# Mutating a nanobody against the regulatory protein ArsR

The target was the regulatory protein ArsR from Actinomycetes, possibly a single domain of it: MSLRKPTSTPETAQPEHPRHQLAEDLAHPVRFSLTAALAATDETEFAVLRDHLQVSDSVLSRQASALETSGIVRIRKGYIGKRPRTWLSLTKAGRDIWAQHLAALQAIASGS

The starting binder was a nanobody (VHH) of 112 residues: EVQLVESGGGLVQAGGSLRLSCVASGITIGDNAMAWYRQPPGNERDWVATIAGSSTYYADSVKGRFTVSRDNAKNTLYLQMNSLEPEDTATYYCWDEKYRIWGQGTLVTVSS

This is the structural model for those sequences.
Amino acid sequence: MSLRKPTSTPETAQPEHPRHQLAEDLAHPVRFSLTAALAATDETEFAVLRDHLQVSDSVLSRQASALETSGIVRIRKGYIGKRPRTWLSLTKAGRDIWAQHLAALQAIASGS
Amino acid sequence: EVQLVESGGGLVQAGGSLRLSCVASGITIGDNAMAWYRQPPGNERDWVATIAGSSTYYADSVKGRFTVSRDNAKNTLYLQMNSLEPEDTATYYCWDEKYRIWGQGTLVTVSS
């Protein structure tokens, strides 16, 4: 039952710098804004997001597809009447990835 | 018909390693967004790691110690867990975002 002698700098206790918790896929301004908008809702129609974010159809489609490939966004397609409609939402993990990303930004901004 | 079955849990001492497997049947996992979650005793299910296409994400508490991967030929998702701590004790669950299904869970107990 011998205790280890004290150390002046416990290496196992030093946290990594908060930037290491940033999600690189969320650095793009449109992707960041899109993810933030989706975090506020359960699901949002494509046209509503496009107008809110003030981007073109092609920009929103490209950035949403990139986030779908990264596992952060879910894209659901369907119809209202004969018109195709698209809805976007954050995946289960996407909400967790977003929360961790925001916490990292806050820590960086506060000098932690 | 469609199932995710986790295995590889067990009792391990702190500092040890385990590799969890999640075998899918009735679906092909492909590039689906898939994730590991864990539920510590008496607590809610916490996000651990996500893989989607070539992207991976980790909760801050496991980054650097855990690695998520998959083998599409075996239709299997993996979680390699190194440098295990008692705080990693939980039931670990596999999640497929496309099909929105959970596995049954596998218990990991890390003793000091």

Residues are numbered sequentially along each chain, with no antibody numbering scheme. Nothing was tested at the bench, and all structures and effects on binding are computed predictions.

The site was mostly helical. In the starting complex, the binder's CDR2 lay against target residues A23, D25, S70, I72, I97 and Q100, while CDR3 met R74, T91 and K92. The binder's framework also took part: Y37, W47 and W102 covered the target's K92, A93, D96 and I97, and D60 and K63 reached its H20, Q21 and Q100.

Each trial mutated the best design so far, called the reference, and was compared with it. All mutations were in the binder.

## 1. E97R

Binder E97, in CDR3, formed a salt bridge and a backbone hydrogen bond with target R74. It also rested against T91 and hydrogen-bonded to the backbone of K92. With E97R, predicted affinity fell sharply, and the starting design remained the reference.

The variant could not be placed reliably on the target, so its contacts are unknown. Putting a positive charge near the target's R74 and K92 probably turned attraction into repulsion.

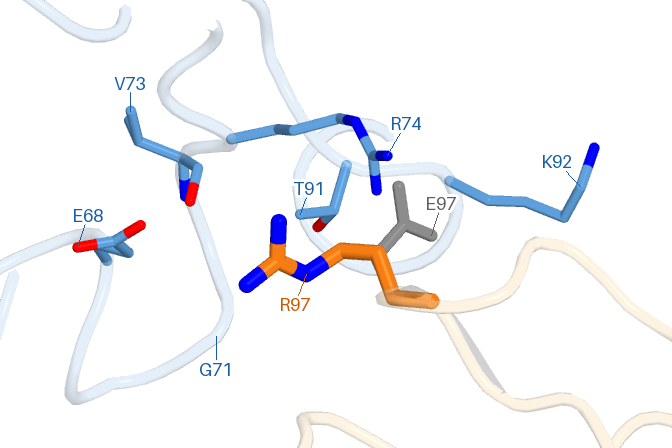
E97R laid onto the earlier design's pose, with the old side chain in gray, the new one in orange, and target residues including R74, T91 and K92 in blue. Throughout, dashed lines are the polar contacts of just the one model drawn; only those that persist from model to model count as bonds in the text.

## 2. S55I

Binder S55, in CDR2, only grazed target D25 and S70. The S55I substitution enhanced predicted affinity, and the variant became the reference.

I55 packed against target T69 and S70, although binder Y57 lost its own packing on S70. The larger, branched side chain probably covered surface that serine had left open in this arrangement of the loop.

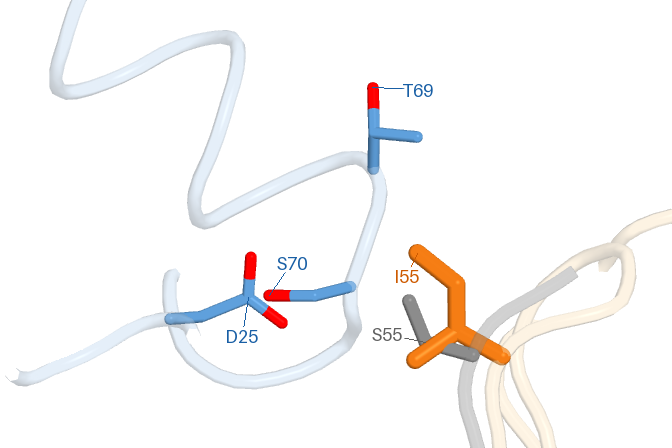
S55I with target D25, T69 and S70.

## 3. A52N and K98W

Binder A52, in CDR2, sat against target S70, and K98, in CDR3, hydrogen-bonded through its backbone to target R74. In silico, the double variant's affinity declined steeply relative to the reference, and neither mutation was kept.

No dependable binding pose emerged. Asparagine may have crowded the target around S70, or tryptophan may have been too bulky beside R74, but this trial could not separate the two.

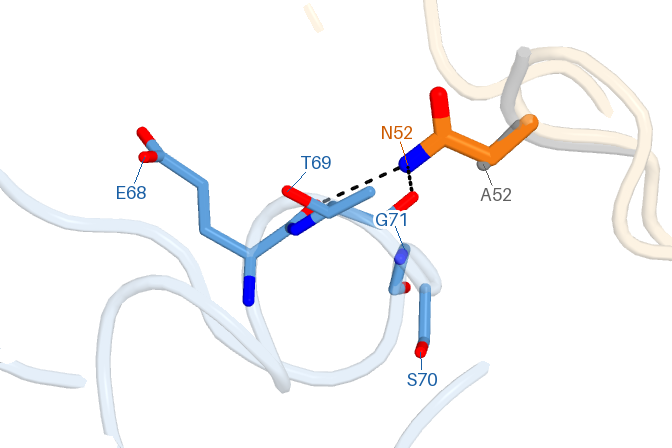
A52N with target E68, T69, S70 and G71.

## 4. G53K

Binder G53, in CDR2, had no lasting contact with the target. Predicted binding after G53K was about the same, so the reference kept its glycine.

K53 leaned against target T69. That added contact was apparently worth little in this version of the loop.

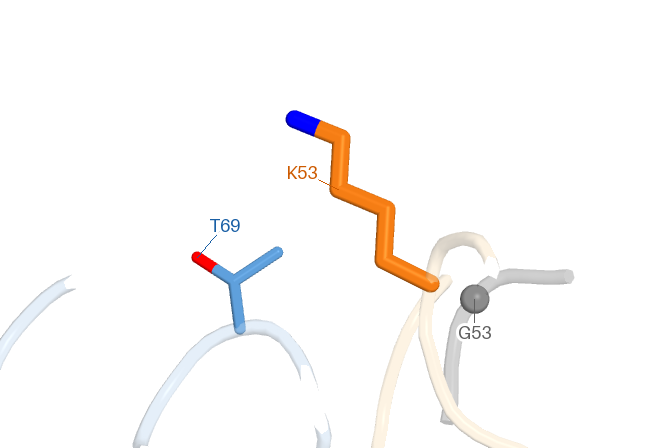
G53K with target T69.

## 5. K98S

Binder K98 met the target only through its backbone hydrogen bond to R74. When it was changed to serine, modelled affinity rose, and K98S joined S55I in the reference.

S98 scarcely reached R74, while in CDR2, Y57 gained a hydrogen bond to the backbone of target D25. The lysine side chain had formed no bond with the target, and removing its positive charge from the neighbourhood of R74 may have eased repulsion.

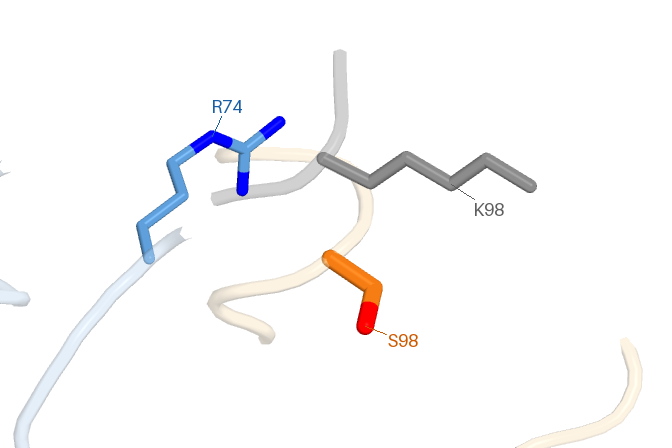
K98S with target R74.

## 6. Y57F and Y58R

Binder Y57, in CDR2, packed against target A23, D25, I72 and I97 and hydrogen-bonded to both the side chain and the backbone of D25. Its neighbour Y58 made a backbone hydrogen bond to target Q100. The paired substitutions greatly reduced predicted affinity and were discarded.

F57 still lay against I72 and I97 but lost A23 and all contact with D25, whereas R58 kept the bond to Q100. Loss of the Y57 hydroxyl is a plausible cause, though replacing the ring at 58 could also have contributed.

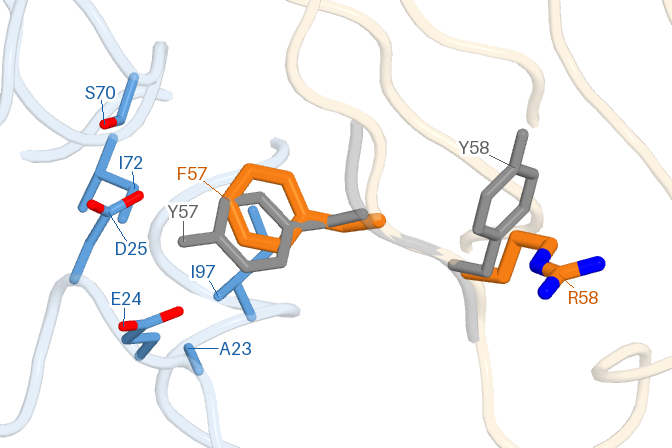
Y57F and Y58R with target residues including A23, D25, I72 and I97.

## 7. I55S

Binder I55 packed against target T69 and S70, and I55S restored the original serine. The variant's computed affinity declined relative to the reference, so isoleucine stayed.

S55 again made only glancing contact with D25 and S70, and binder Y57 lost its packing on D25 and its bond to that residue's backbone. As trial 2 had suggested, isoleucine seemed to help seat this form of CDR2.

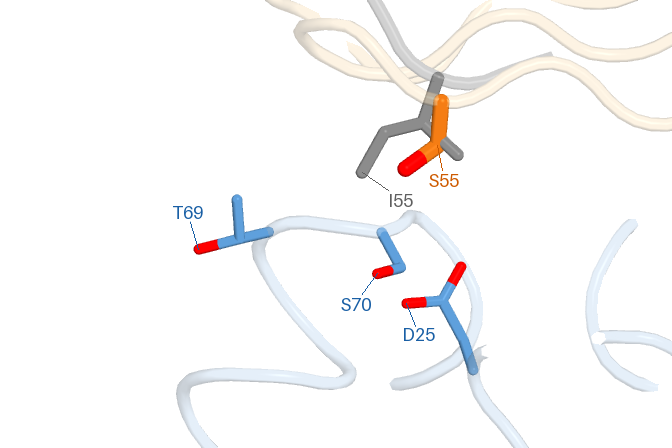
I55S with target D25, T69 and S70.

## 8. Y58G

Binder Y58 contacted target Q100 through its backbone alone. Binding after Y58G was predicted to be much weaker, and the mutation was dropped.

G58 kept the bond to Q100, but I55 lost target T69, and Y57 lost its packing and backbone bond with target D25. Glycine makes a chain more flexible, so the tyrosine probably helped hold its neighbours in position. A side chain can matter without touching the target.

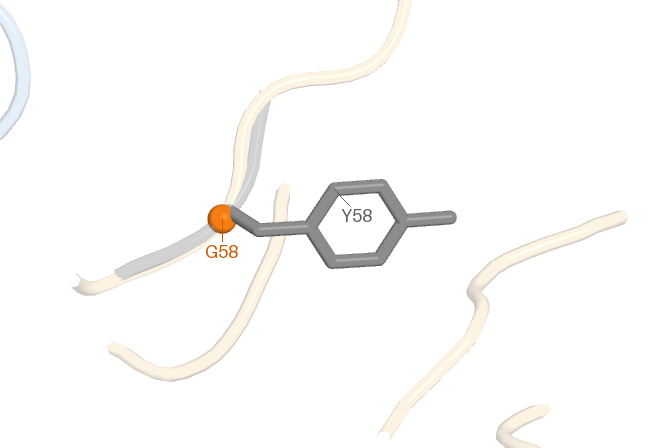
Y58G, with no target residue near enough to be drawn.

## 9. Y57F and R100Y

Binder Y57 bonded to target D25 and packed against it, A23, I72 and I97. Binder R100, in CDR3, lay against target R74 despite their like charges. With both mutations, predicted affinity fell sharply, and the reference was unchanged.

The modelled complex was too uncertain to show contacts. Sharing Y57F with trial 6 cast further suspicion on the missing hydroxyl, but neither trial tested that mutation alone.

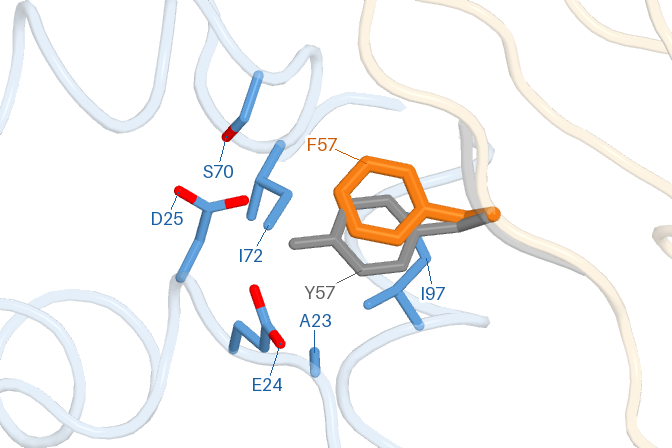
Y57F laid onto the earlier design's pose, with target residues including A23, D25, I72 and I97.

## 10. G53K and I55S

Binder G53 had no persistent contact, and I55 lay against target T69 and S70. Together, the G53K and I55S substitutions enhanced predicted affinity, and the new reference carried K53, S55 and S98.

K53 and the unmutated S54 both packed against target T69 and formed backbone-to-backbone hydrogen bonds with it. S55 hydrogen-bonded to target D25 and rested on S70, while Y57 gave up its packing and backbone bond with D25.

Separately, G53K had been neutral (before K98S was added) and I55S had been harmful. The gain therefore seemed to need the combination. Replacing the flexible glycine may have favored a loop shape that could settle against T69 once the bulky isoleucine was gone.

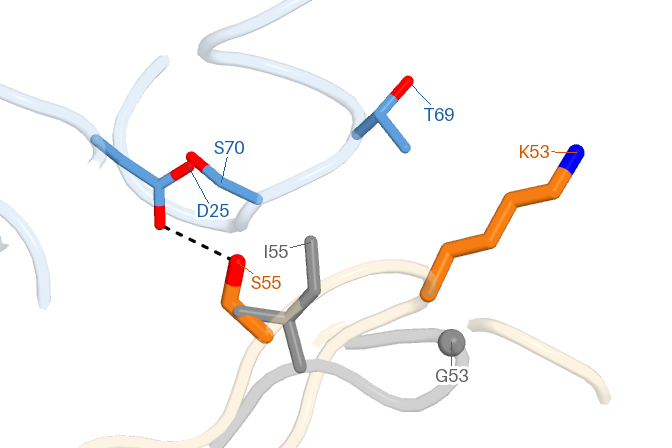
G53K and I55S with target D25, T69 and S70.

## 11. S54G

Binder S54 now packed against target T69, paired backbone to backbone with it, and hydrogen-bonded to the backbone of T69 and S70. In silico, the S54G variant's affinity declined relative to the reference, and serine was retained.

G54 held no stable contact, and binder E97 lost its packing on target K92. Even the backbone pairing disappeared, which suggests that the serine both supplied a hydroxyl and steadied the loop.

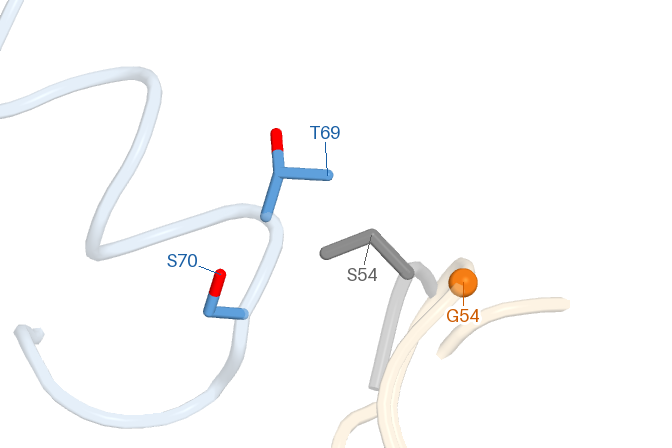
S54G with target T69 and S70.

## 12. A52K

Binder A52 rested its methyl group against target S70. Modelled binding after A52K was far weaker, and the mutation was not kept.

K52 hydrogen-bonded to the backbone of target E68 and packed against S70 and G71, and binder E97 regained a salt bridge with target R74. However, K53 and S54 lost their backbone pairing with T69, and K53 lost its packing there. The long side chain probably pried the loop away, at a cost that the new contacts did not repay.

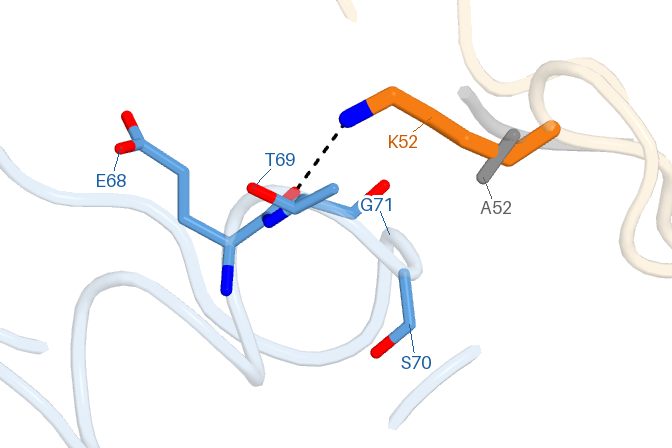
A52K with target E68, T69, S70 and G71.

## 13. S55A

Binder S55 hydrogen-bonded to target D25 and lay against S70. With S55A, predicted affinity held roughly steady, and the reference kept serine.

A55 preserved the contact with S70 but could not bond to D25. That bond seemed dispensable, and small size was probably what this loop shape needed at 55.

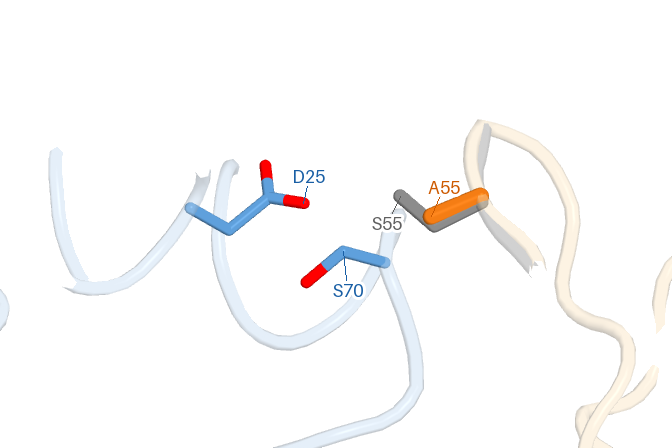
S55A with target D25 and S70.

## 14. Y58T and R100W

Binder Y58 bonded through its backbone to target Q100, and binder R100 packed against the like-charged target R74. The two substitutions together reduced predicted affinity and were set aside.

T58 kept the backbone bond, and W100 packed against R74 without the charge conflict, so the contacts do not explain the decline. Losing the ring at 58 would fit trial 8, but an effect of the tryptophan could not be excluded.

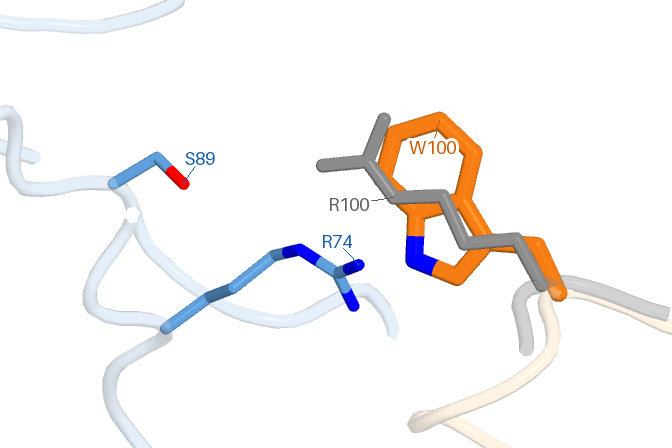
R100W with target R74 and S89.

## 15. A52R

Binder A52 touched only target S70. The A52R variant's computed affinity dropped far below that of the reference, and alanine stayed.

R52 bonded to the backbone of target E68 and spread over T69, S70 and G71. As with lysine, the backbone pairing of K53 and S54 with T69 was lost, and S54 also lost its other bond to that backbone. All three larger residues tried at 52, including the asparagine paired with K98W, were consistent with a shortage of room.

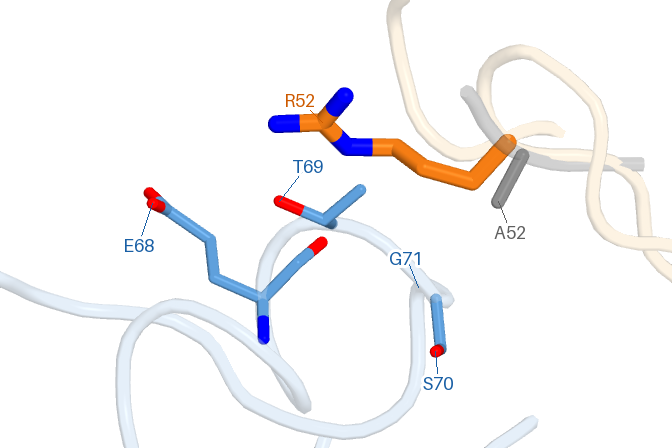
A52R with target E68, T69, S70 and G71.

## 16. S98T

Binder S98 made only faint contact with target R74. Predicted binding after S98T was essentially the same, and serine was kept.

T98 recovered the backbone hydrogen bond to R74 that lysine had once made. That bond evidently counted for little, and the likelier advantage of both serine and threonine was being small and uncharged.

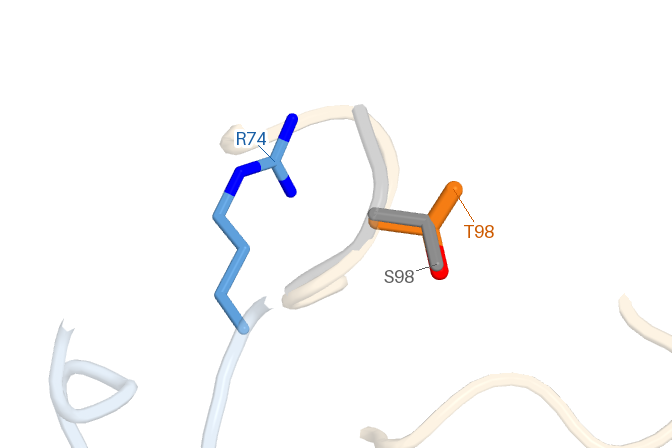
S98T with target R74.

## 17. Y57S and E97D

Binder Y57 packed against target A23, S70, I72 and I97 and hydrogen-bonded to D25 and S70. Binder E97 bonded through its backbone to target R74, packed against T91 and K92, and bonded to the backbone of K92 and A93. With Y57S and E97D, predicted affinity fell sharply, and neither was carried forward.

S57 merely brushed S70, K53 and S54 lost their backbone pairing with target T69, and K53 lost its packing there. D97 formed a salt bridge with R74 and kept much of the glutamate's network, though not the packing on K92 or the bond to A93. Removing the tyrosine ring was the likelier cause, but the shorter acid may have contributed.

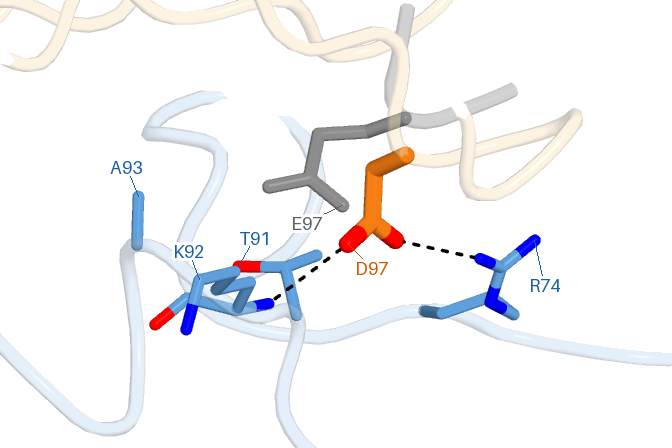
E97D with target R74, T91, K92 and A93.

## The best design and what the target favors

The best design came from trial 10: EVQLVESGGGLVQAGGSLRLSCVASGITIGDNAMAWYRQPPGNERDWVATIAKSSTYYADSVKGRFTVSRDNAKNTLYLQMNSLEPEDTATYYCWDESYRIWGQGTLVTVSS

It differed from the start only by G53K and K98S, since position 55 had returned to serine. Its predicted binding was far stronger than the starting design's, and its interface was modelled with confidence.

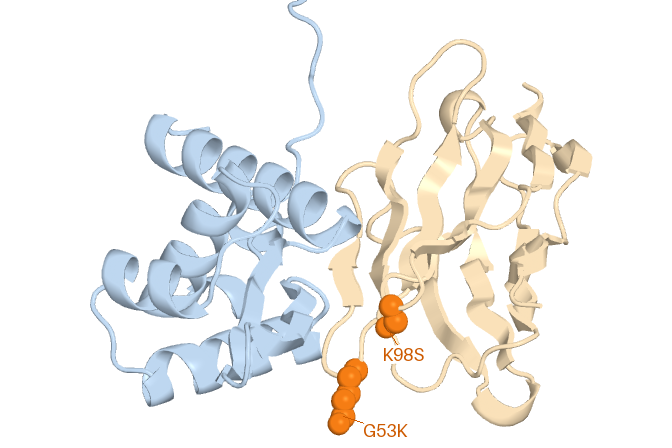
The whole final complex, with the target in pale blue, the binder in pale orange and the side chains that differ from the start as orange spheres.

The predictions favored a CDR2 that fitted closely against target T69 and S70. That meant alanine at binder position 52, lysine at 53 together with a small residue at 55, and serine at 54. Isoleucine at 55 helped while 53 was glycine. Tyrosine appeared to suit 57, with its ring against the target's nonpolar A23, I72 and I97 and its hydroxyl available to D25, although it was never mutated alone. Tyrosine at 58 seemed to support the loop.

Near the target's basic R74 and K92, the predictions favored glutamate at binder position 97 and a small neutral residue at 98. Binder R100 remained despite its charge, since its aromatic replacements were tried only in pairs that fared worse. The framework's Y37, W47 and W102, with T50 and W95, covered the target helix from K92 to I97, and D60 and K63 held the edge near H20, Q21 and Q100. None of these was varied.

The changes that the predictions argued against were long side chains at 52, glycine at 54 or 58, positive charge at 97 or 98, and probably any loss of the ring or hydroxyl at 57. Extra contacts were not favored when they came at the expense of the backbone pairing between CDR2 and target T69.